Side-chain replacements in a nanobody designed against RuvC

The target is the crossover junction endodeoxyribonuclease RuvC from Chlorobaculum parvum.

Target sequence: MIVLGVDPGSRKTGYGVIAEAEGRLSVLGCGLIRPAASGTLHERIGQLCSGLEEVIANMKPEAVALETAFVGRNVRSALILGQVRGAVLATVIKLGLPVREYAPREIKLAVTGTGAARKEQVASMLPRLLGLEEAPKPLDVTDALGIAYCDLSRGASLTGHCGMTGSGKSRSKGWAAFVDAHPELLA

Starting nanobody, numbered sequentially along the chain: EVQLLESGGGLVQPGGSLRLSCAASGRTFPTFTFAWFRQAPGKERELVSEISADNSTKYADSVKGRFTISRDNSKNTLYLQMNSLKPEDTAVYYCNAKDKTKTIDWDYWGQGTLVTVSS

Predicted complex (target, then binder):
């Protein structure tokens, strides 16, 4: 399973591609997409989408993971992020890839074991989990890898018996599927 | 699809030699810096050697004089000649290719090849 994590931004967008096979995780690639600094917002969004298409063509992910939008106190920044995220979503969906979204607390929980972790704690743990010498710079790349890591951890939980935290609906669905597969347990 | 594929790992006795290869495919790499990293069990991944697009090289102190990095741009292949191998060289060796000179930063990794140095 190959997942592309994306940390969208109008001036810098981080991406990280992680493969999972036989319970092993490996980073296939990561980096930034940097639209021209002199461009308008719309021009930068266009360049971002073109760069994302190129990353997808080069890395052949099977799914794309994003962090769920969090509306901060700055309305202008939130509107800009909304435009950027909408463009990313449209690009990915038009390329035929599934998109999955995770709350910041889910990503922090997956990486550090606690949803209350700070970004610095996430950045310090992620290299060890992925076998990197240090957290990639800038933090946007580390964040994108964390998003991809979270998706692969959640995917394993949905198809396996690993400890899921959070949504009881996912466990209920998995339990129902397990019971259907093992009718002998119903006596 | 861009791929980095390592080969040449295996079991070797102390004092022996191995040559690792990394075949890069799916694009051209003229401005890329290639590197070898390694990760021993329970340790962090560390830089072993790198070779820049202009063929300048760097080596970790622990491998200087024993390891030689090279690249063949016509075959898109990176090599690591490892001589006088020691048990502490036992690790999974990873190929890495980076380019930060363009609009998209690229940082590709192979899946690794195991080198075991033991009697």

Every structure and binding effect described here is a computed prediction, not a measurement.

Problem: In the starting design, our current lead, CDR3 residue D105 forms a salt bridge with target R34, lies against G31 and L32, and makes backbone hydrogen bonds to Y15 and L32. Binder Y108 hydrogen-bonds to target N58 and rests on M59. Does the D105->G/Y108->N mutant bind more tightly?

Solution: No; predicted binding is far weaker, and no reliable pose emerges. Losing the charge, the aromatic ring or both could be responsible.

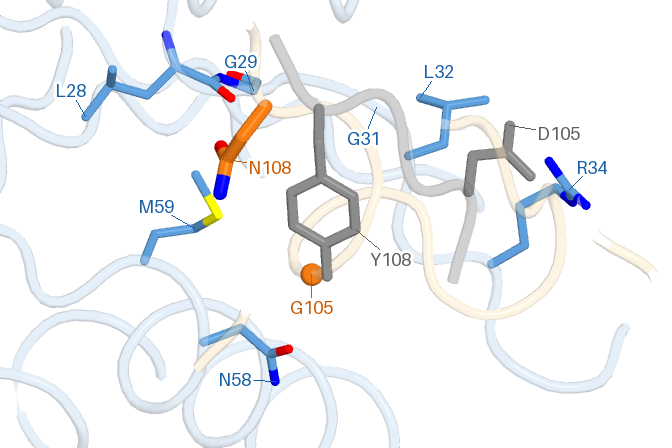
D105->G/Y108->N laid onto the lead's pose near target L32, R34, N58 and M59, with old side chains gray, new ones orange and target residues blue. The close-ups each come from a single predicted structure, whose polar contacts are dashed; the description keeps to bonds found in a majority of the models.

Problem: Binder I104, in CDR3, sits against target Y15, I33, G51 and E54. Should the I104->V mutant bind worse than the current lead?

Solution: Yes, it is expected to bind worse, and its placement is uncertain. Valine is one carbon smaller and probably fills the space between the target's strands and helix less well.

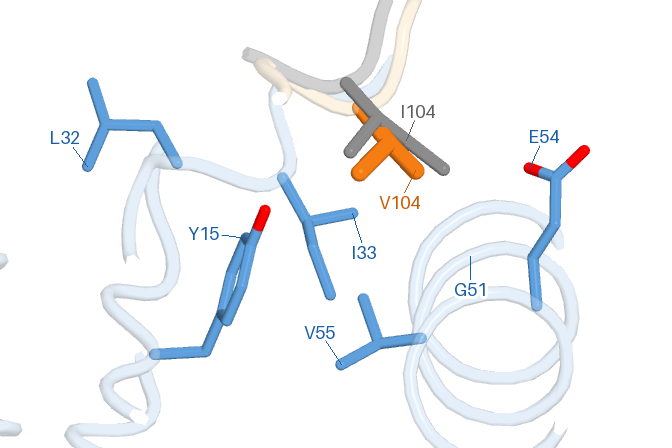
I104->V among target Y15, I33, G51 and E54.

Problem: Binder K100, in CDR3, only grazes target R34 and K137. Does K100->W make a better binder?

Solution: No, a far worse one by prediction, with no dependable pose. Such light contacts do not explain so large a loss.

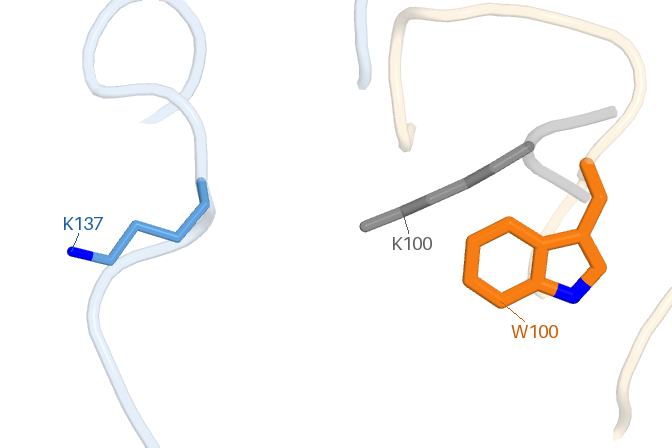
K100->W laid onto the lead's pose near target K137.

Problem: Would D105->N, which replaces the binder aspartate paired with target R34, hurt binding?

Solution: Yes, it is predicted to hurt badly, leaving the new contacts unclear. Asparagine has nearly the same shape but no charge, which suggests that the salt bridge matters.

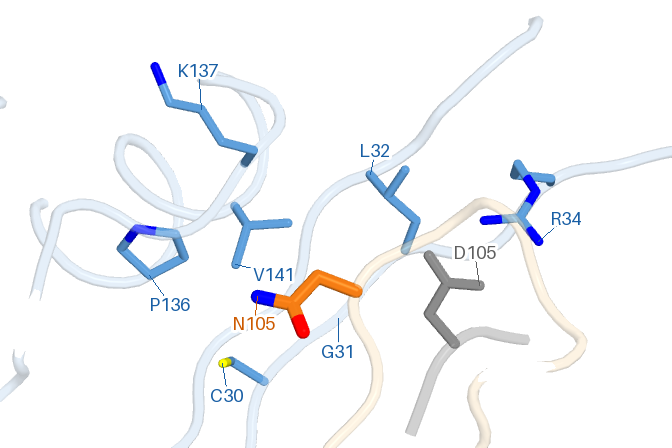
D105->N laid onto the lead's pose near target G31, L32 and R34.

Problem: Binder T103, in CDR3, shares a backbone hydrogen bond with target R34. How would T103->I change the interaction?

Solution: It is expected to weaken it, and the mutant cannot be placed with confidence. A larger, nonpolar side chain may fit poorly where the two backbones meet.

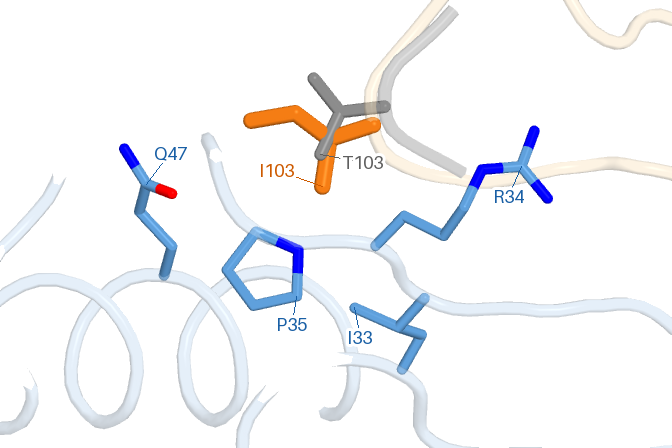
T103->I near target I33, R34, P35 and Q47.

Problem: After I104->Y, at the binder position nestled against target Y15, I33, G51 and E54, does the nanobody attach better?

Solution: No, it is predicted to attach far less well, without a settled pose. Tyrosine is probably too bulky, and since valine also loses ground, the site appears selective for size and shape.

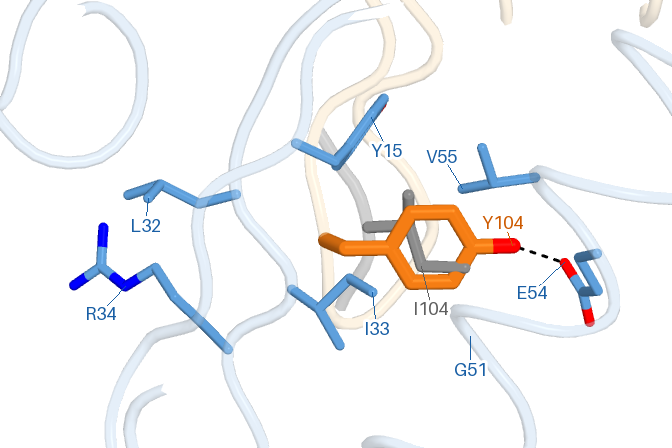
I104->Y among target Y15, I33, G51, E54 and V55.

Problem: D105->G on its own removes the binder side chain that reaches target R34. Does this mutant bind more tightly than the current lead?

Solution: No; computed binding is far weaker, with no trustworthy pose. As with asparagine, the missing charge is the likely cause. This replacement could account for the earlier D105->G/Y108->N result, so the effect of Y108->N remains unknown.

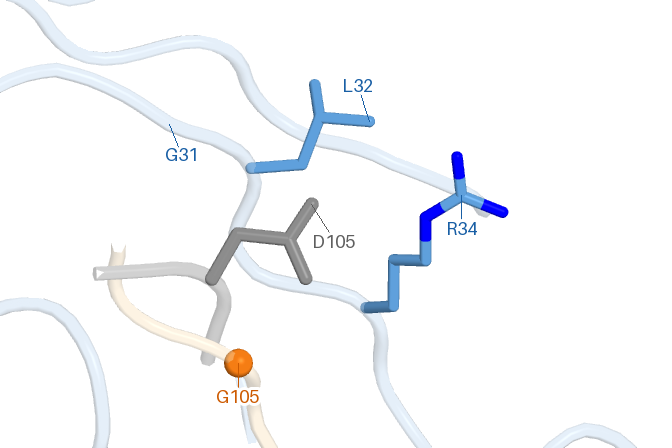
D105->G beside target G31, L32 and R34.

Problem: Binder W106, in CDR3, lies across target Y15, E54, V55 and N58. Should we expect W106->M to bind worse than the current lead?

Solution: No, predicted binding is about the same, and the lead keeps W106. Methionine only brushes target Y15 and C30, while binder I104 loses its contact with target I33 and binder D105 its contact with target G31. The contacts do not explain why this costs so little.

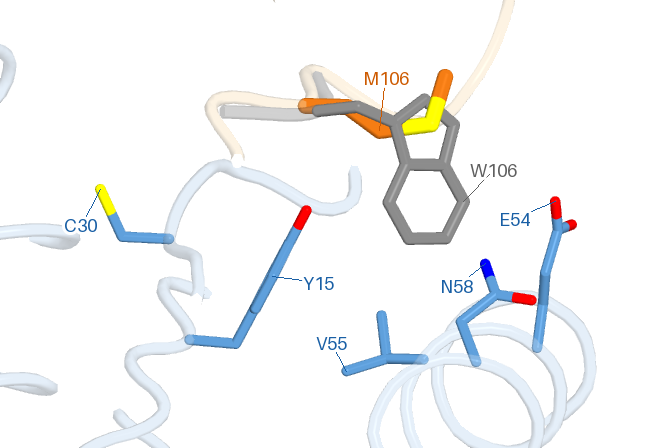
W106->M near target Y15, C30, E54, V55 and N58.

Problem: Binder K100 lightly touches target R34 and K137, while binder W106 covers target Y15, E54, V55 and N58. Does K100->Q/W106->I make a better binder?

Solution: No, the prediction is a much worse one, with no clear pose. Branched isoleucine may fit less readily than methionine, or the lysine may matter more than its contacts suggest; the two effects cannot be separated.

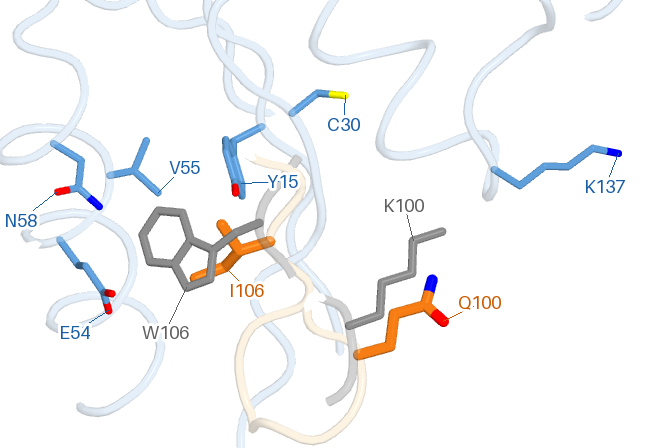
K100->Q/W106->I with target Y15, E54, V55, N58 and K137.

Problem: Would T103->S, where the binder's backbone pairs with that of target R34, hurt how the nanobody sticks?

Solution: No, it is predicted to help, and this mutant becomes the current lead. Serine keeps the backbone bond, although binder I104 no longer rests on target I33. Given the isoleucine result, a small polar side chain may let this stretch settle more comfortably.

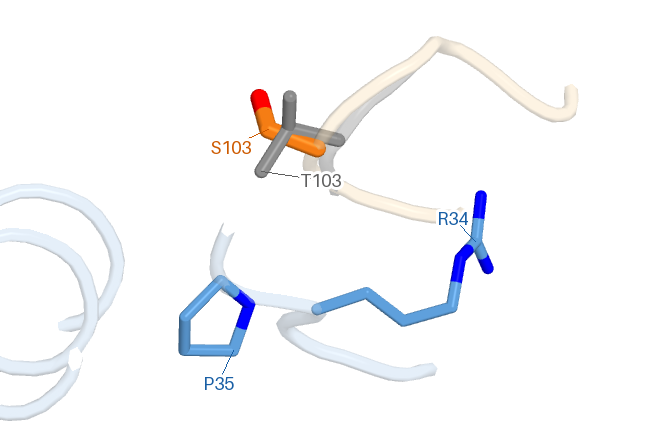
T103->S beside target R34 and P35.

Problem: Binder T101, in CDR3, hydrogen-bonds through its backbone to target R34. How would T101->G change the interaction?

Solution: It is expected to strengthen it, so G101 joins S103 in the current lead. The bond to R34 persists, as it needs no side chain on the binder. Glycine allows backbone angles that threonine resists and may ease the turn of the loop.

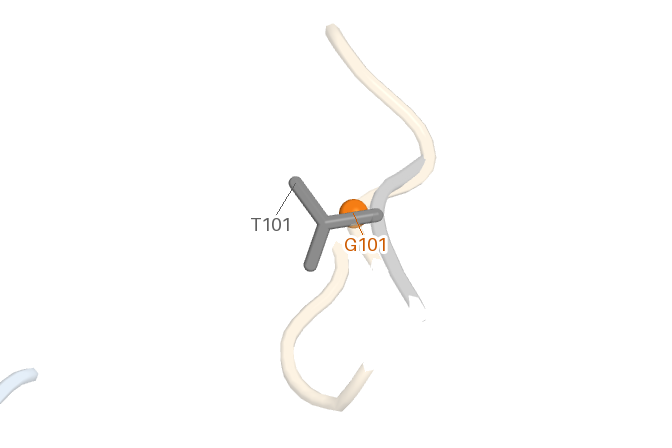
T101->G, with no target residue close enough to be drawn.

Problem: Binder S103 pairs with the backbone of target R34, and binder W106 now leans on target E54, V55 and N58. After S103->K/W106->Y, does the nanobody attach better?

Solution: No, modelled attachment is far poorer, and the pose is unresolved. A long, positive lysine near target R34 may be unwelcome, though the tyrosine could also contribute.

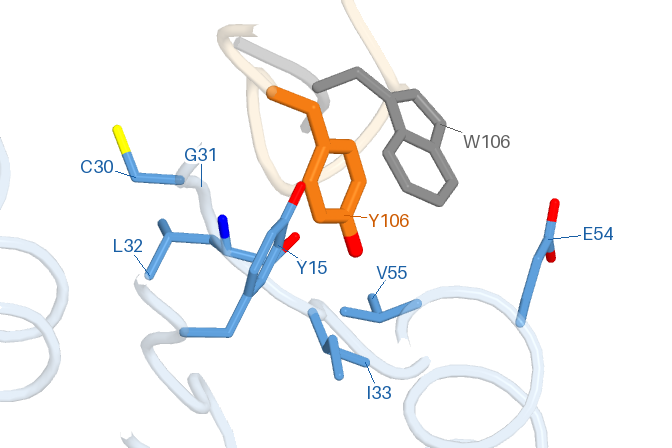
The W106->Y replacement laid onto the lead's pose near target Y15, C30, E54 and V55.

Problem: Binder K102, in CDR3, makes a backbone hydrogen bond to target R34. Does the K102->Y mutant bind more tightly than the current lead?

Solution: No; predicted binding is much weaker. The hydrogen bond gives way to a glancing contact with R34, perhaps because the replacement shifts the loop's backbone.

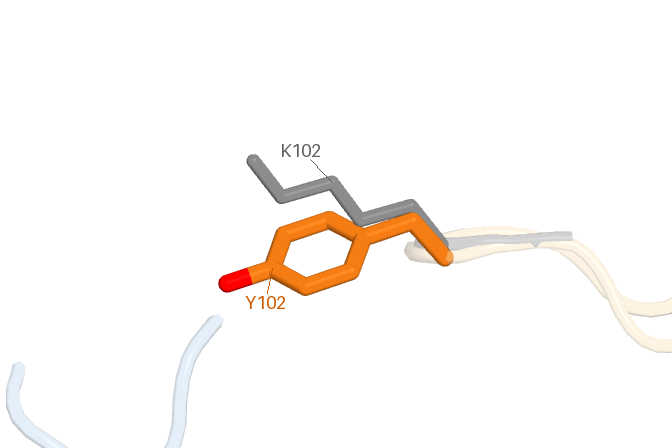
K102->Y, with no target residue near enough to appear.

Problem: Binder K102 bonds to target R34, while binder D107, also in CDR3, rests on target C30 and pairs with its backbone. Should K102->Y/D107->N bind worse than the current lead?

Solution: Yes, it is expected to bind worse. Y102 again only skims R34, and N107 keeps the contacts with C30. The loss is smaller than with K102->Y alone, hinting that D107->N offsets part of it.

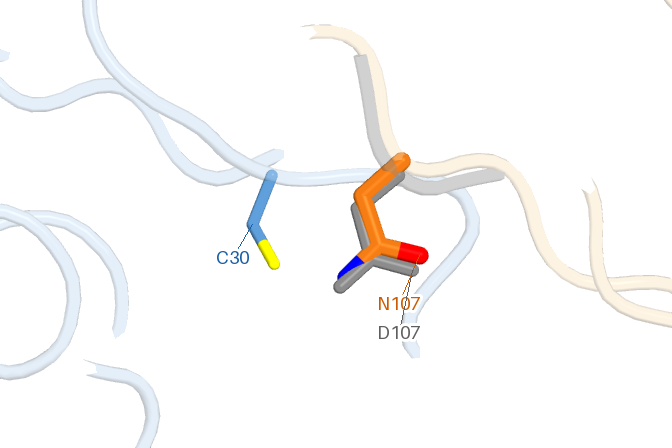
The D107->N replacement beside target C30.

Problem: Binder G101 bonds through its backbone to target R34, and binder I104 touches target Y15, G51 and E54. Does G101->E/I104->T make a better binder?

Solution: No, a far worse one in the prediction, with no reliable placement. Glutamate gives up glycine's flexibility, and threonine puts a smaller, polar group where isoleucine fits. Either could be the cause.

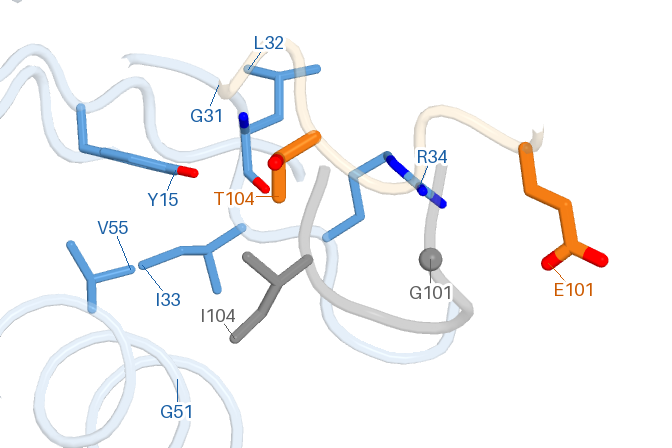
G101->E/I104->T laid onto the lead's pose near target Y15, I33, R34, G51 and V55.

Problem: Binder R27, in CDR1, makes only faint contact with target N58. Would R27->N hurt binding?

Solution: Yes, it is predicted to hurt. Asparagine has no lasting contact with the target. Arginine's reach or charge may be useful, but so marginal a contact offers little explanation.

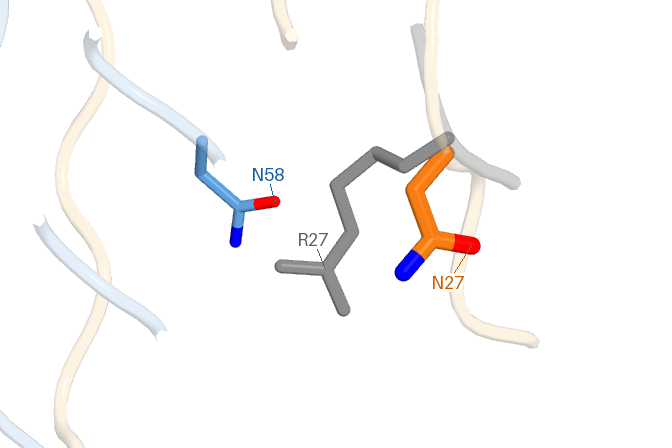
R27->N near target N58.

Problem: How would K102->Q, at a binder position whose backbone bonds to target R34, change the interaction?

Solution: The computed interaction weakens. Like tyrosine, glutamine loses the hydrogen bond and scarcely reaches R34, suggesting that lysine helps this loop hold a suitable shape.

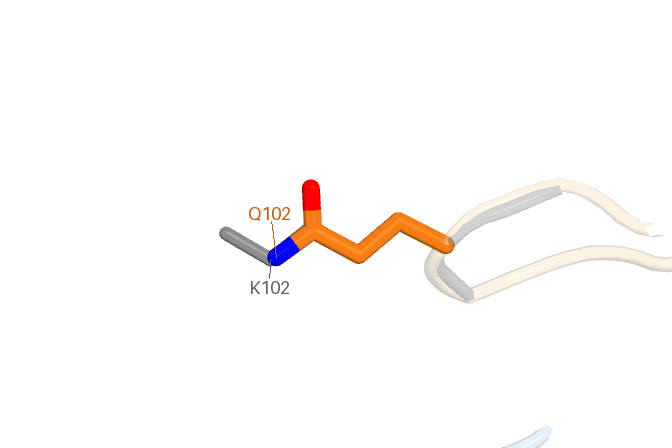
K102->Q, with no target residue close enough to be shown.

Problem: Binder N55, in CDR2, has no persistent target contact, while binder D107 lies against target C30, backbone bonded to backbone. After N55->G/D107->N, does the nanobody attach better?

Solution: Yes, it is predicted to attach better, and both replacements enter the current lead. G55 still makes no stable contact and N107 keeps those with C30, so contacts do not explain the gain. The earlier K102->Y comparison points toward D107->N, but neither replacement is tested alone.

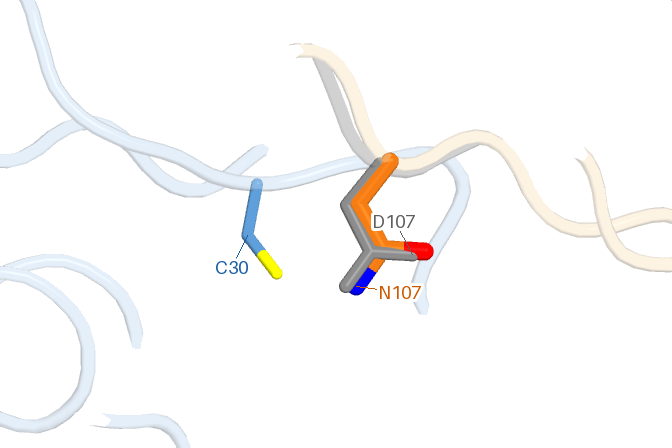
The D107->N replacement next to target C30.

The best design overall carries N55->G/T101->G/T103->S/D107->N. It is predicted to bind far better than the starting nanobody, and its interface is modelled with confidence.

Final sequence: EVQLLESGGGLVQPGGSLRLSCAASGRTFPTFTFAWFRQAPGKERELVSEISADGSTKYADSVKGRFTISRDNSKNTLYLQMNSLKPEDTAVYYCNAKDKGKSIDWNYWGQGTLVTVSS

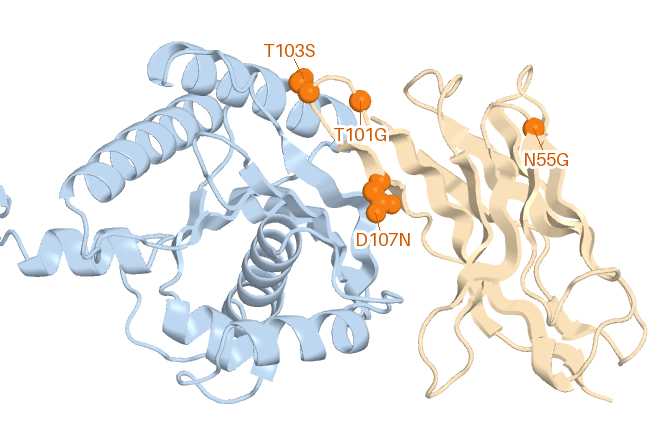
The whole final complex, with the target pale blue, the binder pale orange and the side chains that differ from the start as orange spheres.

The predictions favor a binder whose CDR3 runs alongside an exposed strand of the target. Binder S103, D105, N107 and framework W109 pair backbone to backbone with target R34, L32, C30 and L28, respectively. The clearest side-chain preferences are for a negative aspartate at 105, facing target R34, and a medium-sized hydrophobic isoleucine at 104, against target Y15, G51, E54 and V55. Around them, the predictions favor flexible glycine at 101, lysine at 102, small serine at 103 and, more tentatively, neutral asparagine at 107.

Binder W106 and Y108 cover the target helix between E54 and M59, and methionine is tolerated at 106. Binder framework residues E1, V2, R45 and Q111 also touch the target, but their preferences are untested. For predicted binding, the changes to avoid are removing the charge at 105, shrinking or enlarging 104, adding bulk at 103 and replacing K102. Binder R27 and K100 are also best retained, even though their modelled contacts are slight.